Biochemist: The target is an acyl carrier protein from an unclassified Streptomyces: MPRLDSSRPASPAPPVPPLSRVREDLAGHVRRALGRTLGVPPGGLTDGRAGLRQLGVGSMAALELQRRLEAELGVPVSLHVVLTAAVVDDLIDHVTARYEQAAA

The starting nanobody, numbered sequentially, is: DVQLVESGGGLVQPGGSLRLSCAASGRPVSLHVMGWFRQAPGKAREFVVAIDRDGRTEDAVSLEGRFTISRDNAKNTVYLQINSLRPEDTAVYYCASGVPNKRAPLADQNYYDYWGQGTLVTVSS

The predicted pose of the binder on its target:
């Protein structure tokens, strides 16, 4: 399977964020929230293809992560998706879709 | 946790200018509505100015364009530039963060779910 990593653009951003920048910003936020939930530095969570259960996201961590993301972002986050996401990128895609739905 | 911390208040002379800062943590300012409100002694809290995700701003007409919001996404900080200060601008100024909703009225306090503790601006009479 090809590896699809999320990455931040290195160049200066324009004042109005483009839609691709939204996913990048949300990815960074999700990784920071995940790191706080697991007690690890966010630099160790840059691989979007890492397995959530392999990283230590069980039922209690999933609930904490879901509550944290909802409080921080102000958009609904499905606990079912947090519990069942195979990789970090799946969680990021879910959060991005919910943000875009709320912001539309 | 989401936290908003205002700074930059103080005593200024009429006609002066002042820039307030609001440092946000836990919530990216680039993805949310950010607003400034104020409360003068004995008065209700009133809307000053806000900026949405797309950079669109709205300000209170009564303030005659003297208040400008901007943000620095890299610092996760928003600013309030206050020009041509008048004694009636004396108030506690609050930073607020609202949900990402393009249909929300930016002036409606009910769309802001996080608030700072405020910073006092005093304009000498």

Structural biologist: All structures and effects here come from computation, not from experiment.

Biochemist: What happens with threonine in place of the binder's Val33, a CDR1 residue with no stable target contact?

Structural biologist: This variant ranks far higher and becomes the baseline. Thr33 makes no stable contact either, but the binder's Asp59 now meets target Ala10, its Val61 forms a backbone hydrogen bond with target Ser6, and its Val99 rests against target Gly74. The effect seems indirect, perhaps through how the loops settle.

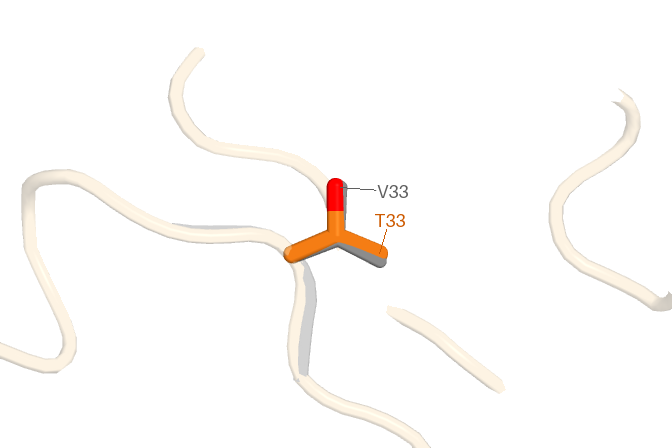
Threonine (orange) in place of Val33 (gray), with the old binder laid onto the new pose and no target residue (otherwise blue) near enough to draw. Each close-up shows one of several predicted models, with close polar atoms joined by dashes; a bond that most other predictions lack is treated as absent in the text.

Biochemist: And histidine in place of that CDR3 Val99, which lies against target Gly74?

Structural biologist: It is predicted to be tolerated, ranking about level, so valine stays. Histidine only grazes Gly74, and the binder's Pro100 loses target Ala103, suggesting that neither contact matters much.

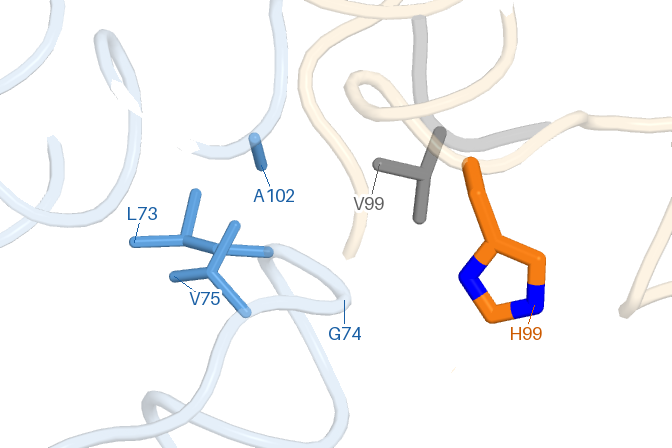
Histidine in place of Val99, near target Leu73, Gly74 and Val75.

Biochemist: In CDR2, Arg53 lies against target Tyr99, hydrogen-bonds to it and forms a salt bridge with target Glu100. What about tryptophan in its place?

Structural biologist: Predicted affinity is far lower, and no reliable complex emerges. The broad, rigid indole may not fit where a flexible arginine does.

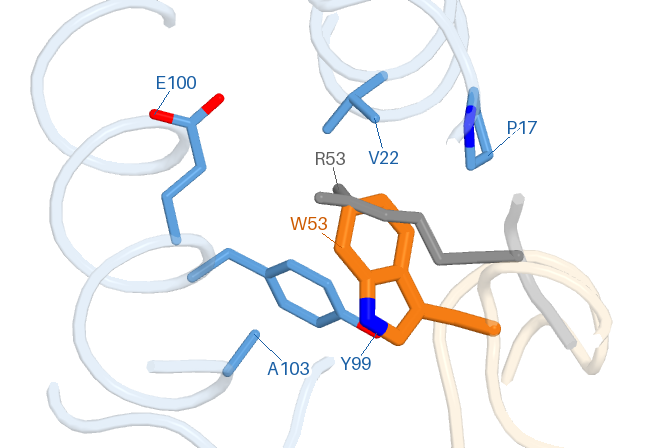
Tryptophan in place of Arg53, near target Pro17, Tyr99 and Glu100.

Biochemist: How about arginine in place of CDR2's Gly55, which just brushes target Pro14?

Structural biologist: That ranks lower. Arginine finds no lasting partner, and the loop may need glycine's small size or backbone freedom.

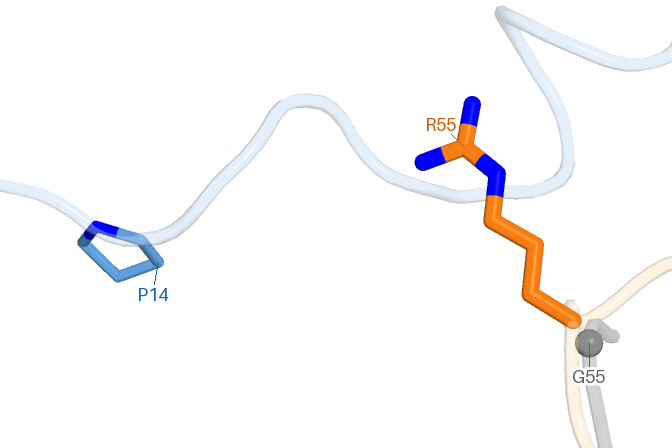
Arginine in place of Gly55, near target Pro14.

Biochemist: Next door, the binder's Arg56 rests on target Ala13. What does glutamate in its place do?

Structural biologist: Predicted affinity is essentially unchanged, and the baseline keeps arginine. Glutamate has no stable contact, the binder's Phe47 loses target Ser7, and its Thr57 loses hydrogen bonds to target Ala10 and Ser11. The contacts don't explain why this costs so little.

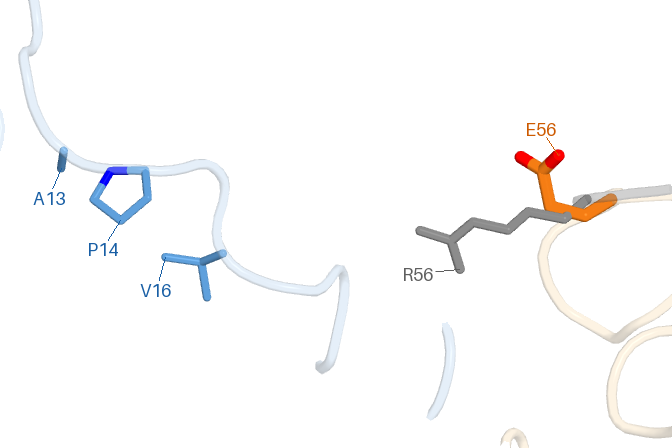
Glutamate in place of Arg56, near target Ala13, Pro14 and Val16.

Biochemist: CDR1's Leu31 nestles against target Asp25, Leu26 and Tyr99, and its backbone hydrogen-bonds to that tyrosine. What about methionine in its place?

Structural biologist: It is predicted to be severely damaging, leaving the binder without a dependable placement. Both side chains are hydrophobic, so this spot between helices probably favors leucine's compact, branched shape.

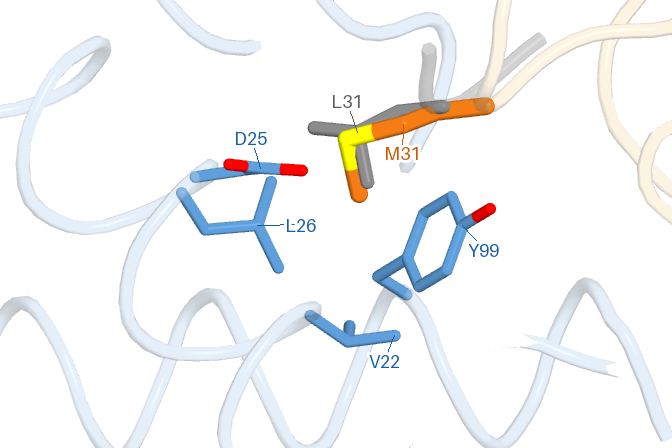
Methionine in place of Leu31, near target Val22, Asp25, Leu26 and Tyr99.

Biochemist: Now take tyrosine in place of Arg53, with serine in place of Thr57. In the baseline, the arginine engages target Tyr99 and Glu100, while the threonine hydrogen-bonds to target Ser11 and the Ala10 backbone.

Structural biologist: The pair is predicted to boost binding, and both are carried forward. Ser57 keeps both hydrogen bonds, while Tyr53 lightly touches target Val16, Pro17 and Tyr99. The salt bridge is evidently dispensable, and a single ring may suit this proline-rich stretch, but neither substitution can be credited alone.

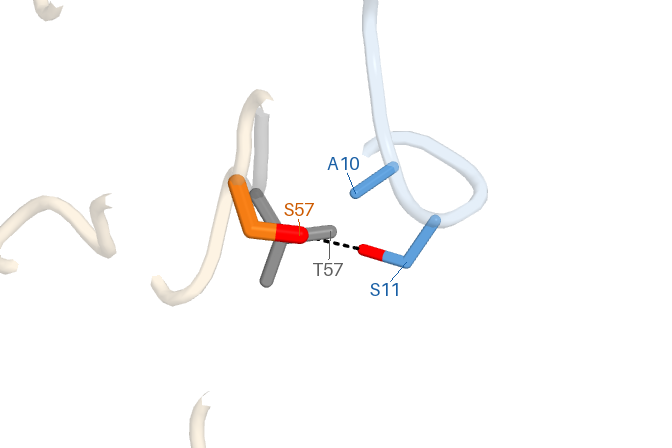
Serine in place of Thr57, near target Ala10 and Ser11.

Biochemist: What about leucine in place of CDR1's Gly26, which skims target His29 and Glu72?

Structural biologist: That is expected to enhance affinity, and it joins the baseline. The leucine lies against target Arg36 and Glu72, and its backbone hydrogen-bonds to His29. It probably covers the hydrocarbon stems of those charged residues, which glycine cannot reach.

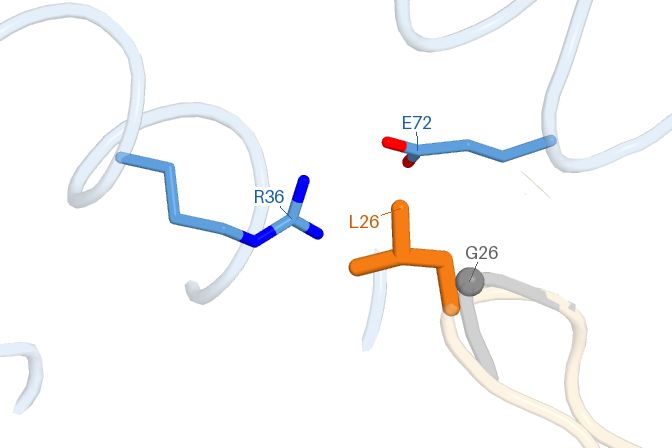
Leucine in place of Gly26, near target Arg36 and Glu72.

Biochemist: Consider tyrosine in place of Ser30, plus asparagine in place of Ser57. The first binder serine hydrogen-bonds to target Asp25, the second to target Ala10 and Ser11.

Structural biologist: Together they rank lower. Neither new residue holds a contact, and the binder shifts. Its Pro100 gains target Ala102, but its Leu31 loses target Asp25, and its Phe47 and Glu58 lose target Ser7. Small hydroxyl side chains may fit better, though either substitution could be responsible.

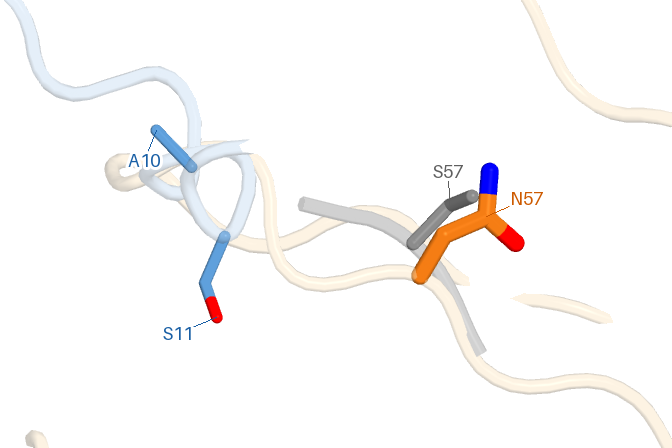
Asparagine in place of Ser57, near target Ala10 and Ser11.

Biochemist: CDR1's Arg27 hydrogen-bonds to the backbone of target Ala71 and Glu72. How does tryptophan fare in its place?

Structural biologist: It ranks far lower, with no convincing docked arrangement. Arginine likely caps the exposed carbonyls at the end of that target helix, and tryptophan lacks its charge and multiple donors.

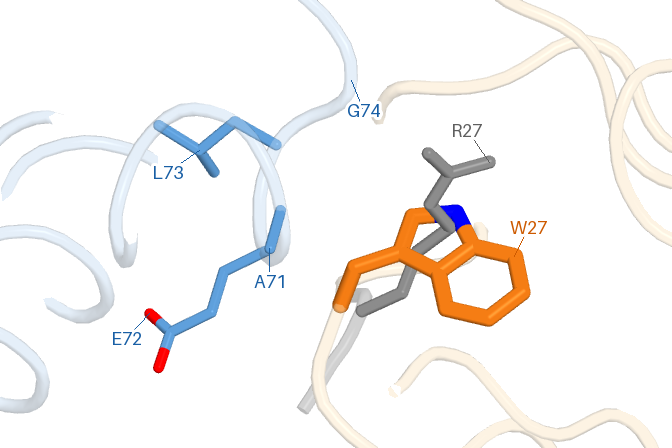
Tryptophan in place of Arg27, near target Ala71, Glu72, Leu73 and Gly74.

Biochemist: And leucine in place of that same Arg27, with phenylalanine in place of the binder's Tyr53, which sits against target Pro17?

Structural biologist: This is predicted to diminish binding sharply, and the complex again becomes uncertain. Leucine's side chain cannot donate hydrogen bonds, which could be explanation enough. The cost of removing the tyrosine hydroxyl cannot be separated out.

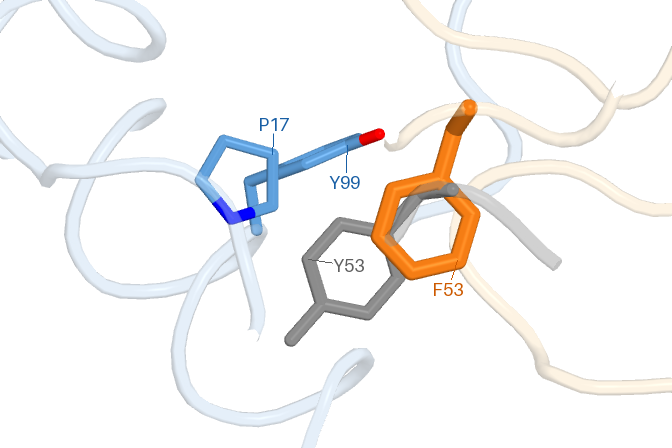
Phenylalanine in place of Tyr53, near target Pro17 and Tyr99.

Biochemist: CDR3's Asn101 lightly touches the target's closing Ala102, Ala103 and Ala104. What about leucine in its place?

Structural biologist: Predicted affinity is lower. Leucine only brushes the first two alanines, so it may add hydrophobic surface with nowhere to bury it.

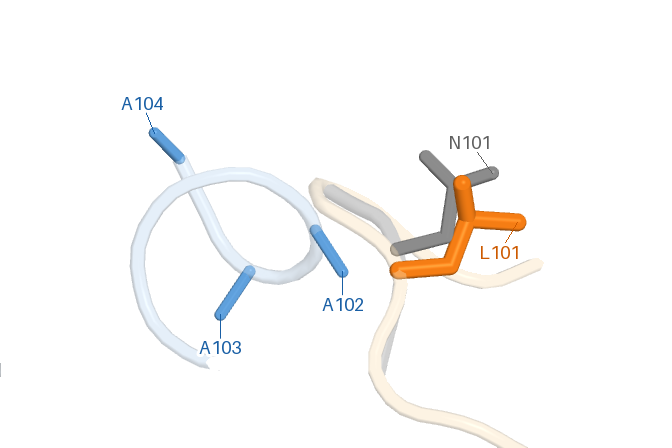
Leucine in place of Asn101, near target Ala102, Ala103 and Ala104.

Biochemist: Suppose we have threonine in place of Arg27 and asparagine in place of CDR3's Tyr114. Both original residues hydrogen-bond to the target's Ala71 backbone; the arginine also reaches Glu72, and the tyrosine leans on Ala71.

Structural biologist: That is predicted to be very damaging, and no trustworthy binding mode results. Both replacements are probably too short to reach the helix end, though their shares of the loss are unknown.

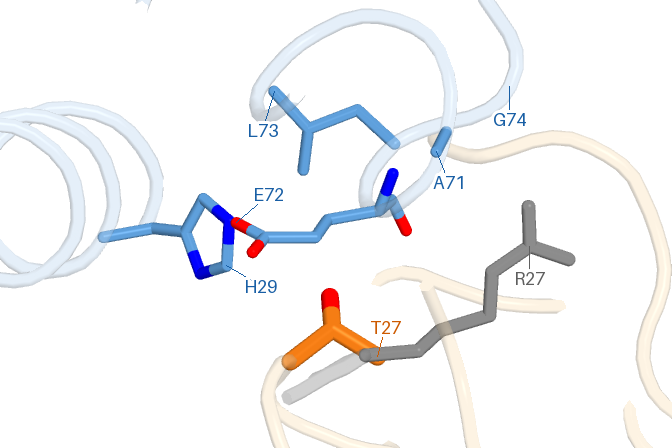
Threonine in place of Arg27, laid onto the earlier design's pose, near target Ala71 and Glu72.

Biochemist: What of glycine in place of Arg56, with phenylalanine in place of Asn101? These binder residues graze target Pro14 and the terminal alanines, respectively.

Structural biologist: The combination is expected to reduce affinity. Glycine skims target Ala13 and Pro14, phenylalanine finds no stable contact, and the binder's Leu26 loses its hydrogen bond to target His29. This fits position 101 disfavoring hydrophobic residues, but the glycine may contribute.

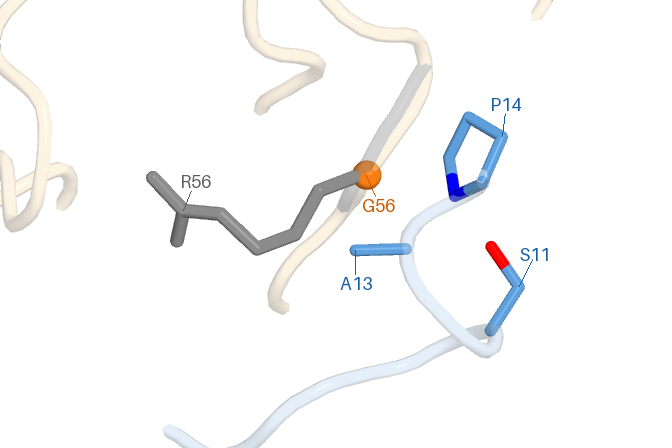
Glycine in place of Arg56, near target Ser11, Ala13 and Pro14.

Biochemist: CDR3's Arg103 hydrogen-bonds to the backbone of target Ala104. What about glycine in its place?

Structural biologist: The variant ranks lower. Glycine holds no contact, so it probably forfeits a useful link to the target's chain end, and may also loosen the loop.

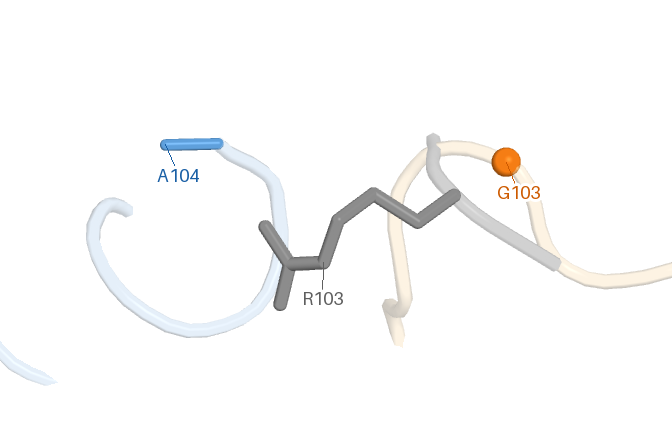
Glycine in place of Arg103, near target Ala104.

Biochemist: And proline in place of the binder's Gly55, now lightly touching target Ser11 and Pro14?

Structural biologist: Predicted affinity is much lower. The binder repositions, with proline grazing target Val22 and its Arg56 meeting target Pro18. Its Phe47 loses target Ser7, and its Ser57 loses both hydrogen bonds. As with arginine here, the turn seems to need a backbone shape that glycine allows.

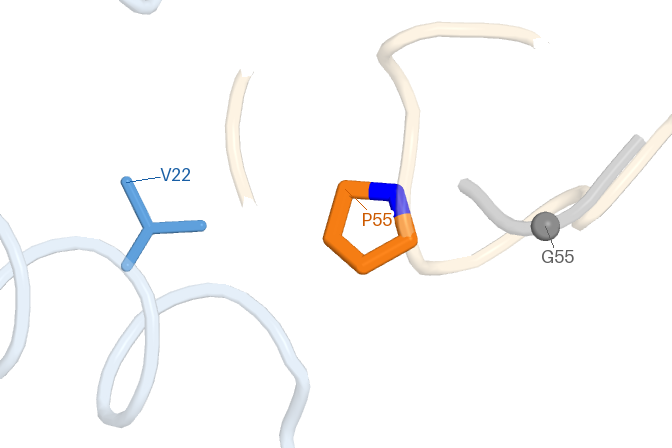
Proline in place of Gly55, near target Val22, with the old binder laid onto the new pose.

Biochemist: The binder's Tyr114 leans on target Ala71 and hydrogen-bonds to its backbone. What does phenylalanine in its place do?

Structural biologist: It is predicted to diminish binding. The hydrogen bond disappears and the ring hardly touches Ala71. Since only the hydroxyl is removed, that group probably holds the ring in position.

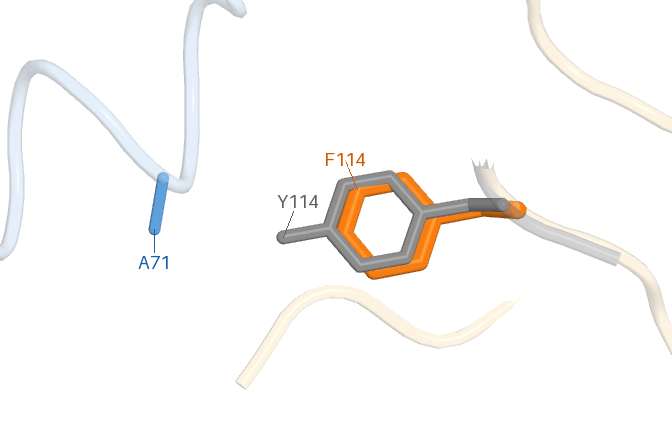
Phenylalanine in place of Tyr114, near target Ala71.

Biochemist: Which design is best overall?

Structural biologist: The baseline carrying Leu26, Thr33, Tyr53 and Ser57 ranks far higher than the start, with a confidently predicted interface. Its sequence is: DVQLVESGGGLVQPGGSLRLSCAASLRPVSLHTMGWFRQAPGKAREFVVAIDYDGRSEDAVSLEGRFTISRDNAKNTVYLQINSLRPEDTAVYYCASGVPNKRAPLADQNYYDYWGQGTLVTVSS

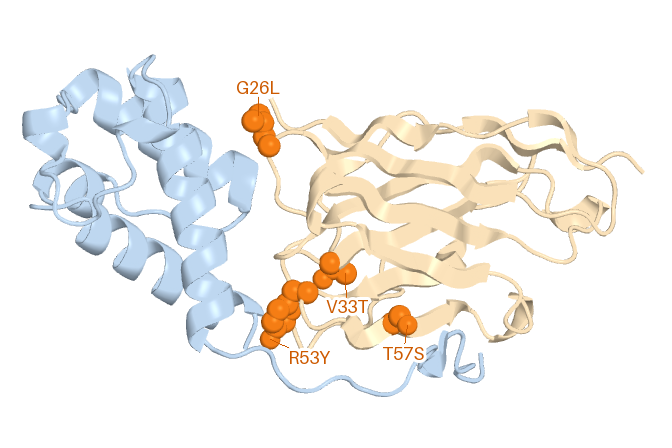
The whole final complex, with the target pale blue, the binder pale orange and the substituted side chains as orange spheres.

Biochemist: So what does this target want from a binder?

Structural biologist: The predictions favor hydrogen-bond donors at the helix end around target Ala71 to Leu73, supplied by the binder's Arg27, His32 and Tyr114. They favor leucine at binder position 31, against target Leu26 and Tyr99, and at 26, against target Arg36 and Glu72. Threonine is preferred at 33, apparently indirectly.

Binder residues 57 to 61 run alongside target Ser6 to Ser11, largely through backbone hydrogen bonds. Nearby, the predictions favor glycine at 55, and tyrosine at 53 paired with serine at 57. They also favor keeping the binder's Ser30 by target Asp25, and its Asn101 and Arg103 by the target's tail.

Binder positions 56 and 99 show some latitude. The substitutions to avoid are those that remove Arg27 or Gly55, strip Tyr114's hydroxyl, or put methionine at 31, tryptophan at 53 or a hydrophobic residue at 101.